# Substitutions in a nanobody modelled against a Pelagomonadales protein

The target was an expressed protein from the Pelagomonadales, an order of marine algae, and the sequence used may be a single domain of it. All structures and binding effects described here came from computed models of the complex, and none was measured.

Target sequence: MYHLDDDNRYIMVMGVGPEGSDGNYTSFAPFQIPIEYDYDVLDLKHIIQAQLGFDPDDINLRCAGDFRPDESKMGPIFGRWFKEGWHMQASVYPKGWKSALEKWREENSK

Starting nanobody: QVKLEESGGGLVQAGGSLRLSCAASGSTSIIKLMGWFRQAPGKEREFVADIYLKLGITYYADSVKGRFTIYRDNYKNTVYLQMNSLKPEDTAVYYCNARRGKGSPEYWGQGTQVTVSS

The two are predicted to dock like this:
């Protein structure tokens, strides 16, 4: 039975940040953020900005398999996982991110 | 639907202090960020300080770090800018700004003059 008195919740932040001056995406070490049920994606982006300097408008977050708009709440996104205190993850993608395959296709389509 | 009212500007000697206030009213639940920008005569408006209201996270322009402090009241509808160690270069009209996020509609106050005499 889930015990509600231990209600600390954390989310692991990982991925890559926006392109630097050299044109490469910015690497960062994964880290955990304490979260609340009513935190939204924009709250996370501002915590990420405070930790890493990434402008919220330069990144997107993927949570529970989908890119989430700024208004999406941690509780509804993760549902039972939030309620039960299971592992939760936010993946940082730079705005305009393209996979290696997409980049290769663009370079070789001319 | 959001109104911003600034106060606290004035004339002060170099090395002095001022505290600016900005009270938000109206449909304030949509506001996530409040902050201050300034514009000196003949210059472009520049960022001074921001606060993410829900979490109290603050951001500062390099030119004011260590001298200016932004903070909010308990109800998160008024923000203050404590300006210490003022320099003549801080002379400008200071504008309160409120928004949900970068790229969203922004609300601006009418501005309050800060003049720092040498």
């Amino acid at each position: 039975m889930y015990h509600l008195d231990d209600d600390n919740r954390y989310i692991m932040v990982m991925g890559v940040g926006p392109e630097g001056s050299d044109g490469n995406y910015t690497s960062f070490a994964p880290f955990q953020i304490p979260i609340e049920y009513d935190y939204d994606v924009l709250d996370l982006k501002h915590i990420i900005q405070a930790q890493l300097g990434f402008d919220p408008d330069d990144i997107n977050l993927r949570c529970a398999g989908d890119f989430r708009p700024d208004e999406s709440k941690m509780g509804p996104i993760f549902g039972r996982w939030f309620k039960e205190g299971w592992h939760m993850q936010a993946s940082v993608y730079p705005k305009g991110w393209k996979s290696a395959l997409e980049k290769w296709r663009e370079e070789n389509s001319k | 639907q959001v109104k911003l009212e600034e106060s606290g500007g004035g004339l002060v000697q170099a090395g002095g202090s001022l505290r600016l206030s900005c009270a938000a009213s109206g449909s304030t639940s949509i506001i996530k960020l409040m902050g201050w920008f300034r514009q000196a005569p003949g210059k472009e408006r520049e960022f001074v300080a921001d606060i993410y209201l829900k979490l109290g996270i603050t951001y500062y322009a390099d030119s004011v770090k260590g001298r200016f402090t932004i903070y909010r009241d308990n109800y998160k509808n008024t923000v203050y800018l404590q300006m210490n160690s003022l320099k003549p270069e801080d002379t400008a009209v200071y504008y309160c700004n409120a928004r949900r996020g970068k790229g969203s509609p922004e609300y601006w106050g009418q501005g309050t003059q800060v003049t720092v005499s040498s």

Residues are numbered sequentially along each chain, without an antibody numbering scheme. The site on the target comprised helical residues Leu42, Asp43, His46, Ile47, Gln49, Ala50, Pro56 and Asp57, with loop residues Asp38, Tyr39, Asp40 and Asp55. It thus mixed acidic groups with patches of hydrophobic surface.

Each mutant was built from and compared with the best design so far, called the reference, which was initially the starting nanobody. Substitutions always refer to the nanobody.

## Tyr52→Phe

The Tyr52→Phe mutant was predicted to bind far more weakly than the reference. In CDR2, Tyr52 had rested against the target's Leu42, Asp43 and His46 and hydrogen-bonded to Asp43, including its backbone. The mutant could not be placed reliably on the target. Phenylalanine keeps the ring and lacks only the hydroxyl, so that group's hydrogen bonding probably mattered.

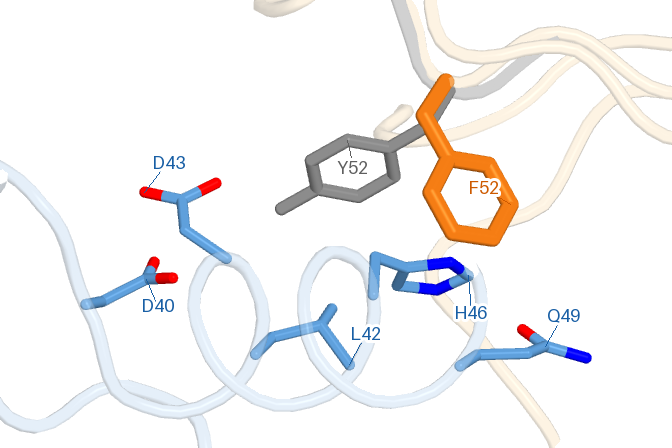
Tyr52→Phe is laid onto the reference pose near target Leu42, Asp43 and His46, with the old side chain gray, the new one orange and target residues blue. Each close-up shows one of several predicted models, with close polar atoms joined by dashes; only those that persist from model to model count as bonds in the text.

## Leu33→Arg/Tyr52→Phe/Tyr59→Leu

After Leu33→Arg/Tyr52→Phe/Tyr59→Leu, the modelled hold on the target was much looser, with no dependable pose. Leu33 in CDR1 had touched target His46, while Tyr59 in CDR2 had packed against and hydrogen-bonded to His46 and Gln49. Since Tyr52→Phe was damaging alone, this result said little about its companions.

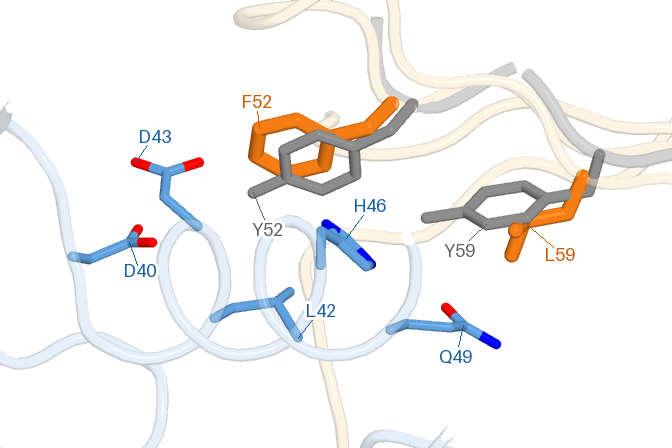
Tyr52→Phe and Tyr59→Leu are shown with target Leu42, Asp43, His46 and Gln49.

## Ile57→Gln/Lys102→Tyr

Ile57→Gln/Lys102→Tyr appeared to impair binding severely, and the model settled on no clear arrangement. Ile57 in CDR2 had covered target His46 and Ile47. Lys102 in CDR3 had formed a salt bridge with target Asp55 and leaned on Asp57. Either making a hydrophobic contact polar or removing a favorable charge could have been responsible.

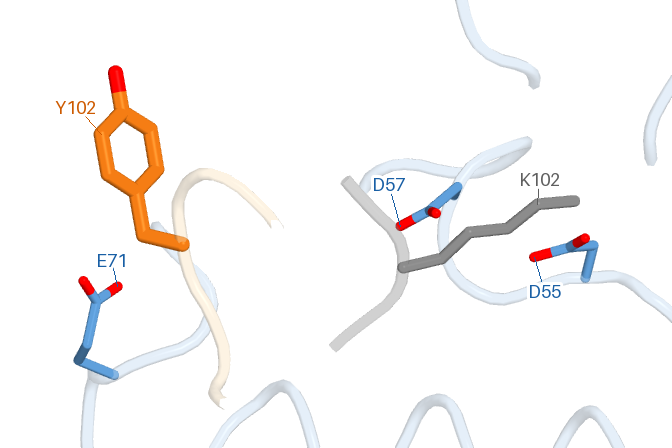
Lys102→Tyr is laid onto the reference pose beside target Asp55, Asp57 and Glu71.

## Tyr59→Trp/Lys102→Pro

Tyr59→Trp/Lys102→Pro brought a large loss in predicted affinity and left the binding mode uncertain. Tryptophan is bulkier than tyrosine and lacks its hydroxyl, which may have disturbed the contacts with target His46 and Gln49. Proline could not pair with target Asp55 and also restricts the backbone. The two effects could not be separated.

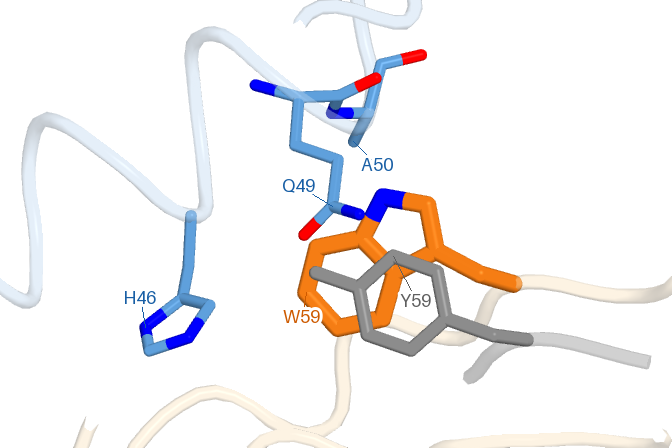
Tyr59→Trp is shown with target His46, Gln49 and Ala50.

## Lys32→Arg/Glu106→Lys

The Lys32→Arg/Glu106→Lys mutant was predicted to bind more strongly and became the reference. In CDR1, Lys32 had paired with target Asp40. Arg32 kept that salt bridge, reached Asp43 as well and lay against Leu42, as its broad, flat guanidinium group is well suited to do. Position 106 in CDR3 made no lasting contact before or after, although its charge reversal may also have helped near an acidic site.

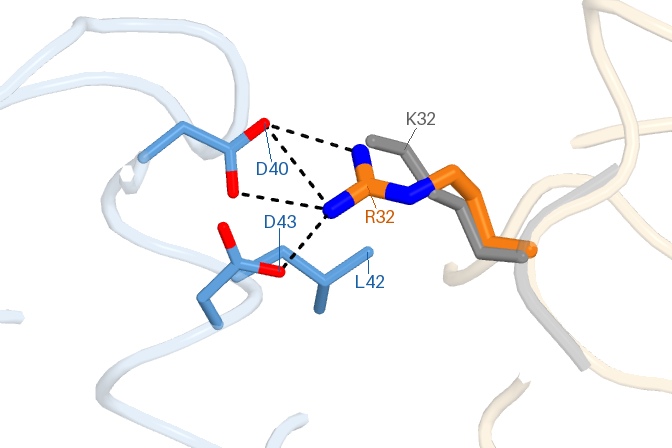
Lys32→Arg is shown with target Asp40, Leu42 and Asp43.

## Arg32→Glu/Gly101→Leu

With Arg32→Glu/Gly101→Leu, the nanobody was expected to hold on far more loosely, and no credible pose emerged. Glutamate put a negative charge where arginine had bridged to target Asp40 and Asp43, making repulsion a plausible cause. Gly101 in CDR3 had made no regular contact, but leucine there might have added crowding.

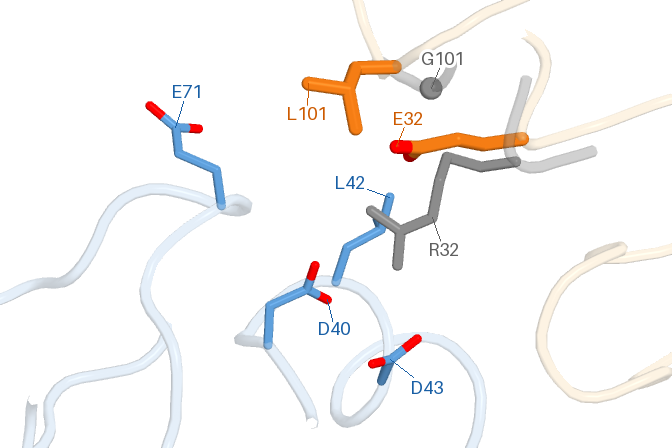
Arg32→Glu and Gly101→Leu are shown with target Asp40, Leu42, Asp43 and Glu71.

## Arg32→Lys/Arg100→Tyr

Modelling Arg32→Lys/Arg100→Tyr indicated weaker binding. Lys32 retained the target's Asp40 and Leu42 but lost the salt bridge to Asp43, and it sat near the like charge of target Lys73. In CDR3, Arg100 had only grazed target Leu42 and Glu71, whereas Tyr100 packed against Leu42. The result was consistent with arginine suiting position 32 better, though the charge removed at position 100 could also have counted.

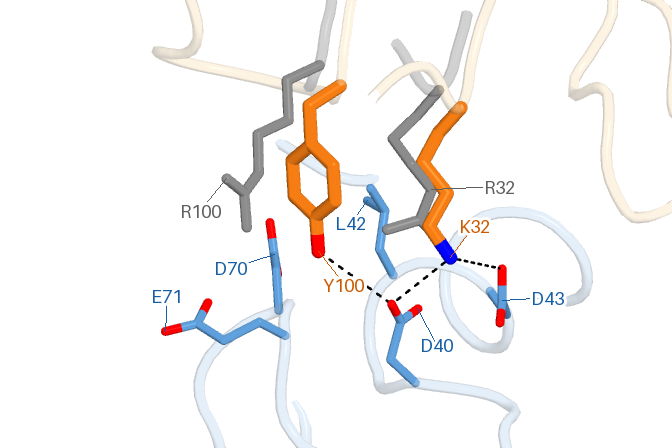
Arg32→Lys and Arg100→Tyr are shown with target Asp40, Leu42, Asp43 and Glu71.

## Lys54→Asp/Tyr59→Gln

Lys54→Asp/Tyr59→Gln showed a steep fall in computed affinity, without a trustworthy pose. Lys54 in CDR2 had formed a salt bridge with target Asp43 and a hydrogen bond to the backbone of Asp38, so aspartate was likely unwelcome there. Glutamine at position 59 also removed the ring that had lain on target His46 and Gln49.

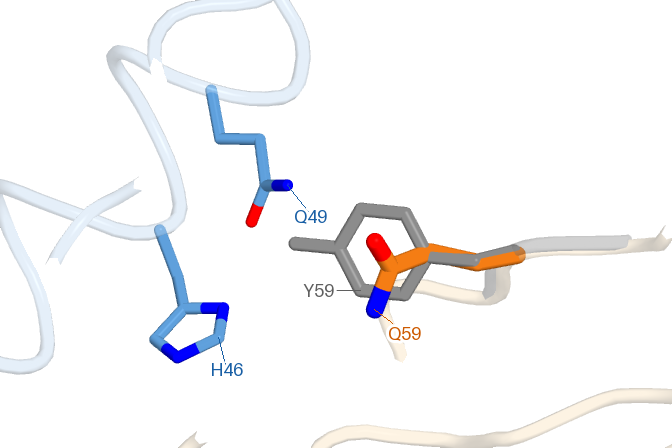
Tyr59→Gln is laid onto the reference pose beside target His46 and Gln49.

## Leu33→Ser/Pro105→Asn

The Leu33→Ser/Pro105→Asn mutant was predicted to bind more strongly, and both substitutions were carried forward. Leu33 had packed against target His46, which the smaller Ser33 merely brushed. Position 105 in CDR3 had no persistent contact in either form. The contacts did not explain the gain.

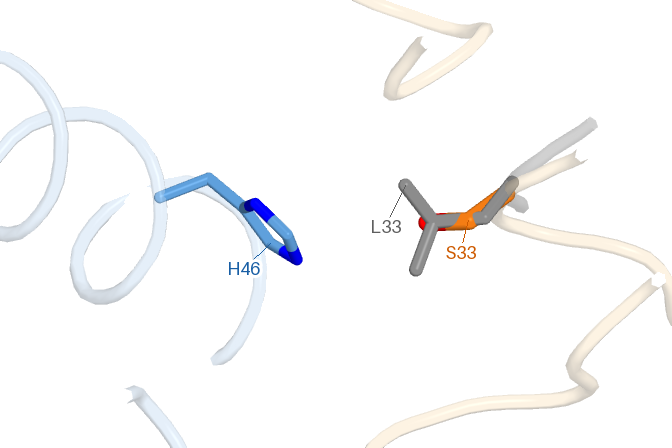
Leu33→Ser is shown with target His46.

## Ser33→Tyr/Leu55→Phe

After Ser33→Tyr/Leu55→Phe, the predicted grip was much looser. Tyr33 gained packing with target Leu42 and His46 and a hydrogen bond to His46. Phe55 in CDR2 met the same target residues as leucine had: Tyr39, Asp43 and Ile47. However, the nanobody's Tyr52 and Lys54 lost their hydrogen bonds to the target backbone at Asp43 and Asp38, respectively. The larger rings may have made their own contacts at their neighbors' expense.

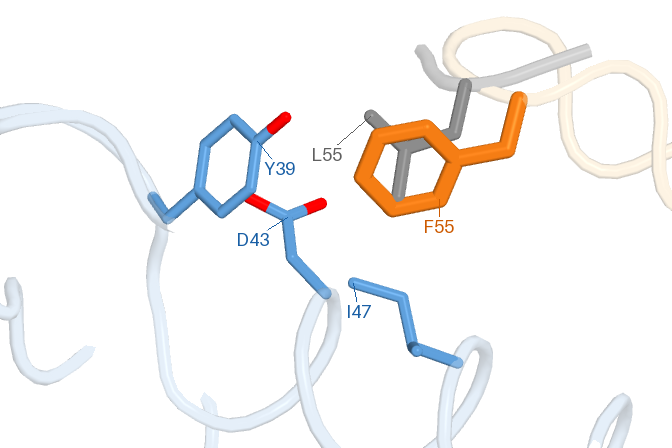
Leu55→Phe is shown with target Tyr39, Asp43 and Ile47.

## Tyr52→Leu

Tyr52→Leu appeared to weaken binding drastically, leaving the nanobody without a well-defined position. Leucine is hydrophobic, but it offered neither a flat ring for target Leu42 and His46 nor a hydroxyl for Asp43. Nonpolar bulk alone seemed insufficient here.

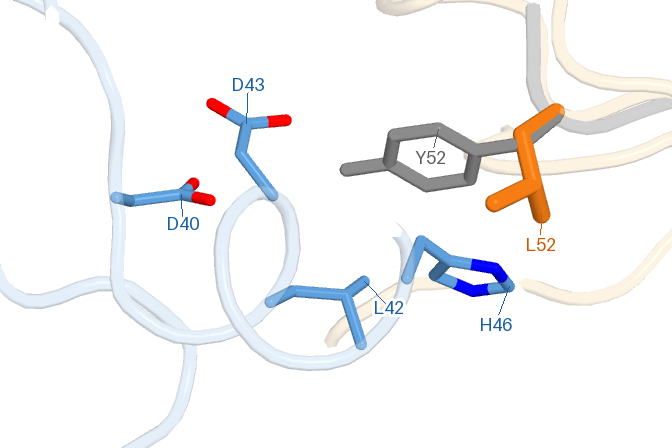
Tyr52→Leu is laid onto the reference pose near target Leu42, Asp43 and His46.

## Tyr52→Gln/Tyr59→Phe

For Tyr52→Gln/Tyr59→Phe, predicted affinity dropped sharply and the pose was unresolved. Glutamine can donate hydrogen bonds but lacks the ring that had spanned target Leu42, Asp43 and His46. Phe59 gave up the hydroxyl available to target His46 and Gln49. The earlier results made position 52 the likelier cause.

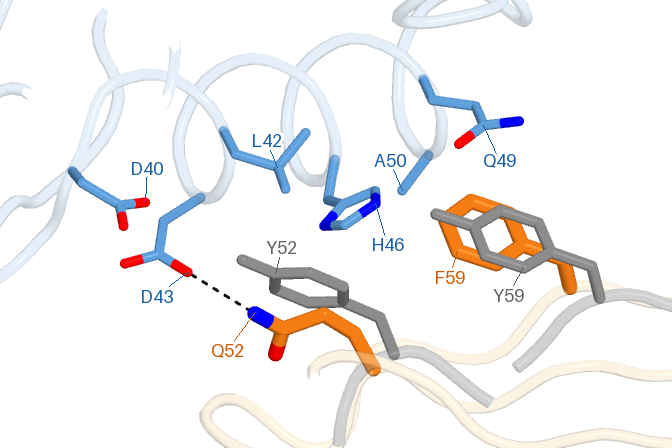
Tyr52→Gln and Tyr59→Phe are shown with target Leu42, Asp43, His46 and Gln49.

## Leu55→Ala/Gly103→Pro

The Leu55→Ala/Gly103→Pro mutant was predicted to bind far more weakly and had no convincing placement. Alanine removed most of the side chain that had nestled against target Tyr39, Asp43 and Ile47. The backbone of Gly103 in CDR3 had hydrogen-bonded to target Asp57, and proline, being rigid and lacking an amide hydrogen, could have disrupted that bond.

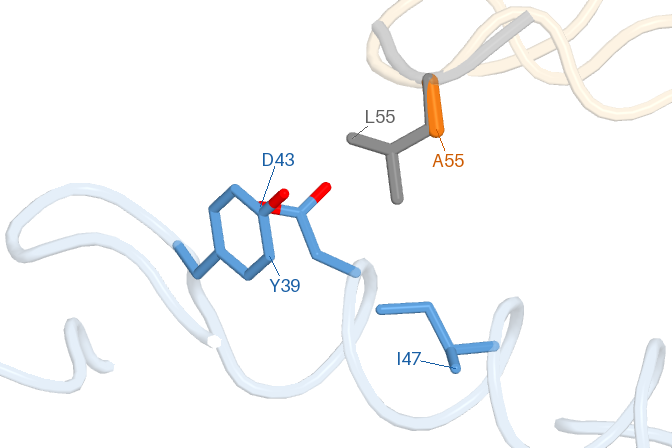
Leu55→Ala is laid onto the reference pose beside target Tyr39, Asp43 and Ile47.

## Gly101→Arg

After Gly101→Arg, the modelled nanobody held on more tightly, and this mutant became the reference. Glycine had scarcely reached target Leu42, whereas arginine lay against it and formed a salt bridge with Asp40.

The pose also shifted. The nanobody's Arg32 left target Asp40 and Asp43 for a salt bridge with Asp57 and packing against His46. Its Lys54 gained a salt bridge to Asp40, and its Tyr52 lost the bond to the Asp43 backbone. This lone substitution earned the credit, probably by letting positive charges engage more of the acidic surface.

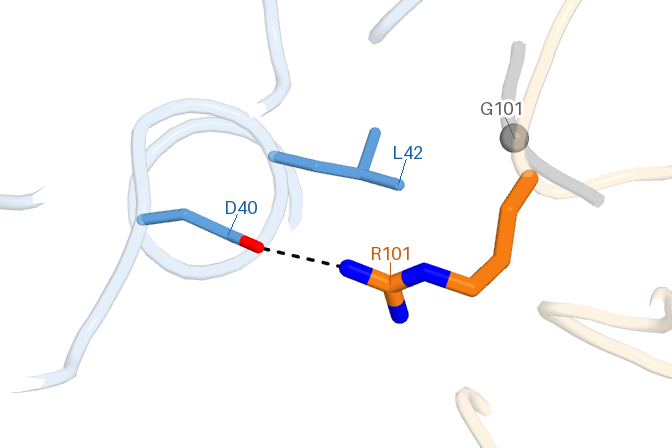
Gly101→Arg is shown with target Asp40 and Leu42.

## Leu55→Ile/Ile57→Asn

In the model, Leu55→Ile/Ile57→Asn greatly impaired binding. Ile55 still touched target Tyr39 and Asp43. Asn57 kept target Ile47 but lost His46, and the nanobody's Tyr52 came away from Leu42. Altered branching at position 55 or polarity at position 57 may have loosened the CDR2 packing.

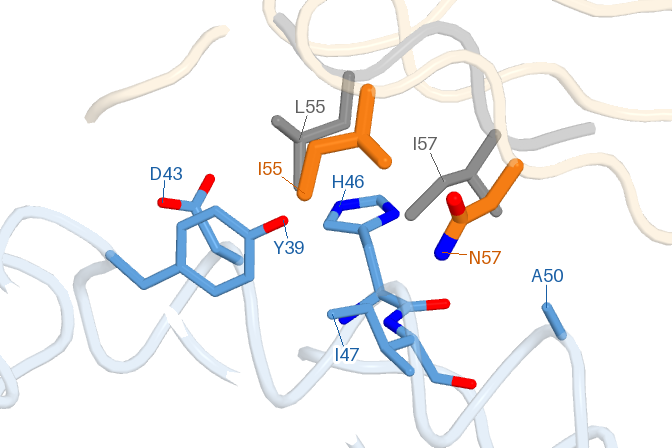
Leu55→Ile and Ile57→Asn are shown with target Tyr39, Asp43, His46 and Ile47.

## Tyr52→Asn

Tyr52→Asn caused a large loss in predicted affinity. Asn52 hydrogen-bonded to target Asp43 and His46 and still lay against His46, but it no longer packed on Leu42 or Asp43. The nanobody's Arg32 and Lys54 reverted to their earlier partners, giving up target Asp57 and Asp40, respectively. Together with the phenylalanine and leucine mutants, this suggested that position 52 needed both the ring and the hydroxyl.

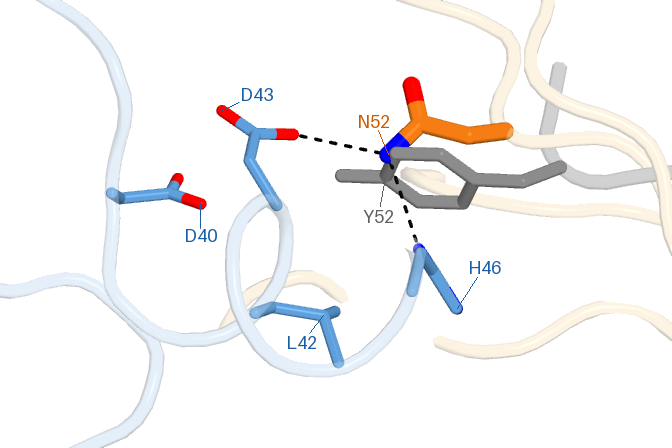
Tyr52→Asn is shown with target Leu42, Asp43 and His46.

## Thr28→Ile/Tyr59→Ser/Arg100→Tyr

The Thr28→Ile/Tyr59→Ser/Arg100→Tyr mutant was predicted to bind more strongly and was kept. By this stage, Tyr59 no longer made its original hydrogen bonds and simply rested on target Gln49 and Gly53. Ser59 stayed against Gln49 and hydrogen-bonded to the backbone of Ala50, while the nanobody's Arg32 lost its packing on target His46. Positions 28 in CDR1 and 100 in CDR3 made no sustained contact before or after. The serine bond was a plausible contributor, but no mutant isolated it.

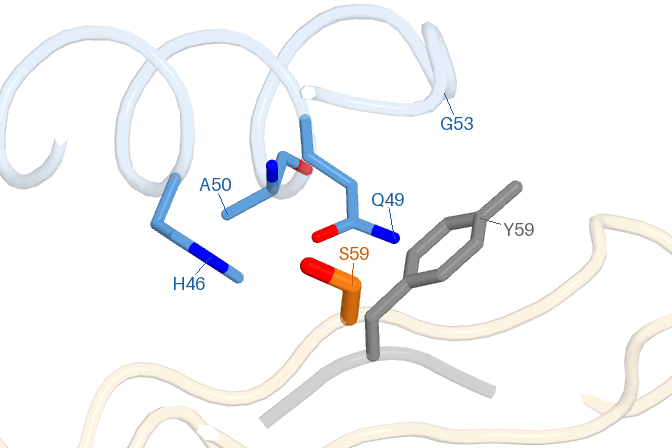
Tyr59→Ser is shown with target His46, Gln49, Ala50 and Gly53.

## The resulting design

That last mutant was the best overall, with a confidently modelled interface and much stronger predicted binding than the start. It carried Thr28→Ile/Lys32→Arg/Leu33→Ser/Tyr59→Ser/Arg100→Tyr/Gly101→Arg/Pro105→Asn/Glu106→Lys.

Final nanobody: QVKLEESGGGLVQAGGSLRLSCAASGSISIIRSMGWFRQAPGKEREFVADIYLKLGITSYADSVKGRFTIYRDNYKNTVYLQMNSLKPEDTAVYYCNARYRKGSNKYWGQGTQVTVSS

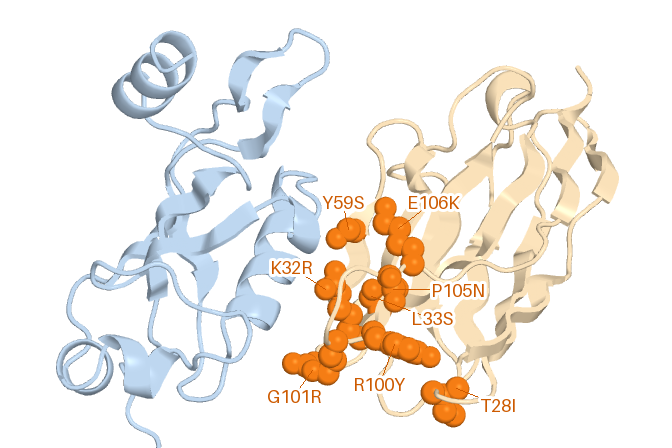
The whole final complex is shown with the target pale blue, the nanobody pale orange and the side chains that differ from the start as orange spheres.

## What this target wants from a binder

The predictions favored tyrosine at nanobody position 52, packed against target Leu42, Asp43 and His46 and hydrogen-bonded to Asp43. Beside it, they favored aliphatic Leu55 against target Tyr39 and Asp43, and Ile57 against Ile47, although these two were only changed in combinations. Position 59 accommodated a small hydroxyl-bearing side chain near target Gln49 and Ala50 in the shifted pose.

Around this core, the models favored long, positively charged side chains. In the final complex, the nanobody's Arg32 paired with target Asp57 and hydrogen-bonded to His46. Lys54 paired with target Asp40 and Asp43, Arg99 with Asp55 and Asp57, and Arg101 with Asp40.

The predictions argued most clearly against replacing Tyr52. On the less direct evidence of combined substitutions, they also disfavored acidic residues at nanobody positions 32 and 54, aromatic bulk at 33 and 55 together, alanine at 55, polar residues at 57, and proline at 102 or 103.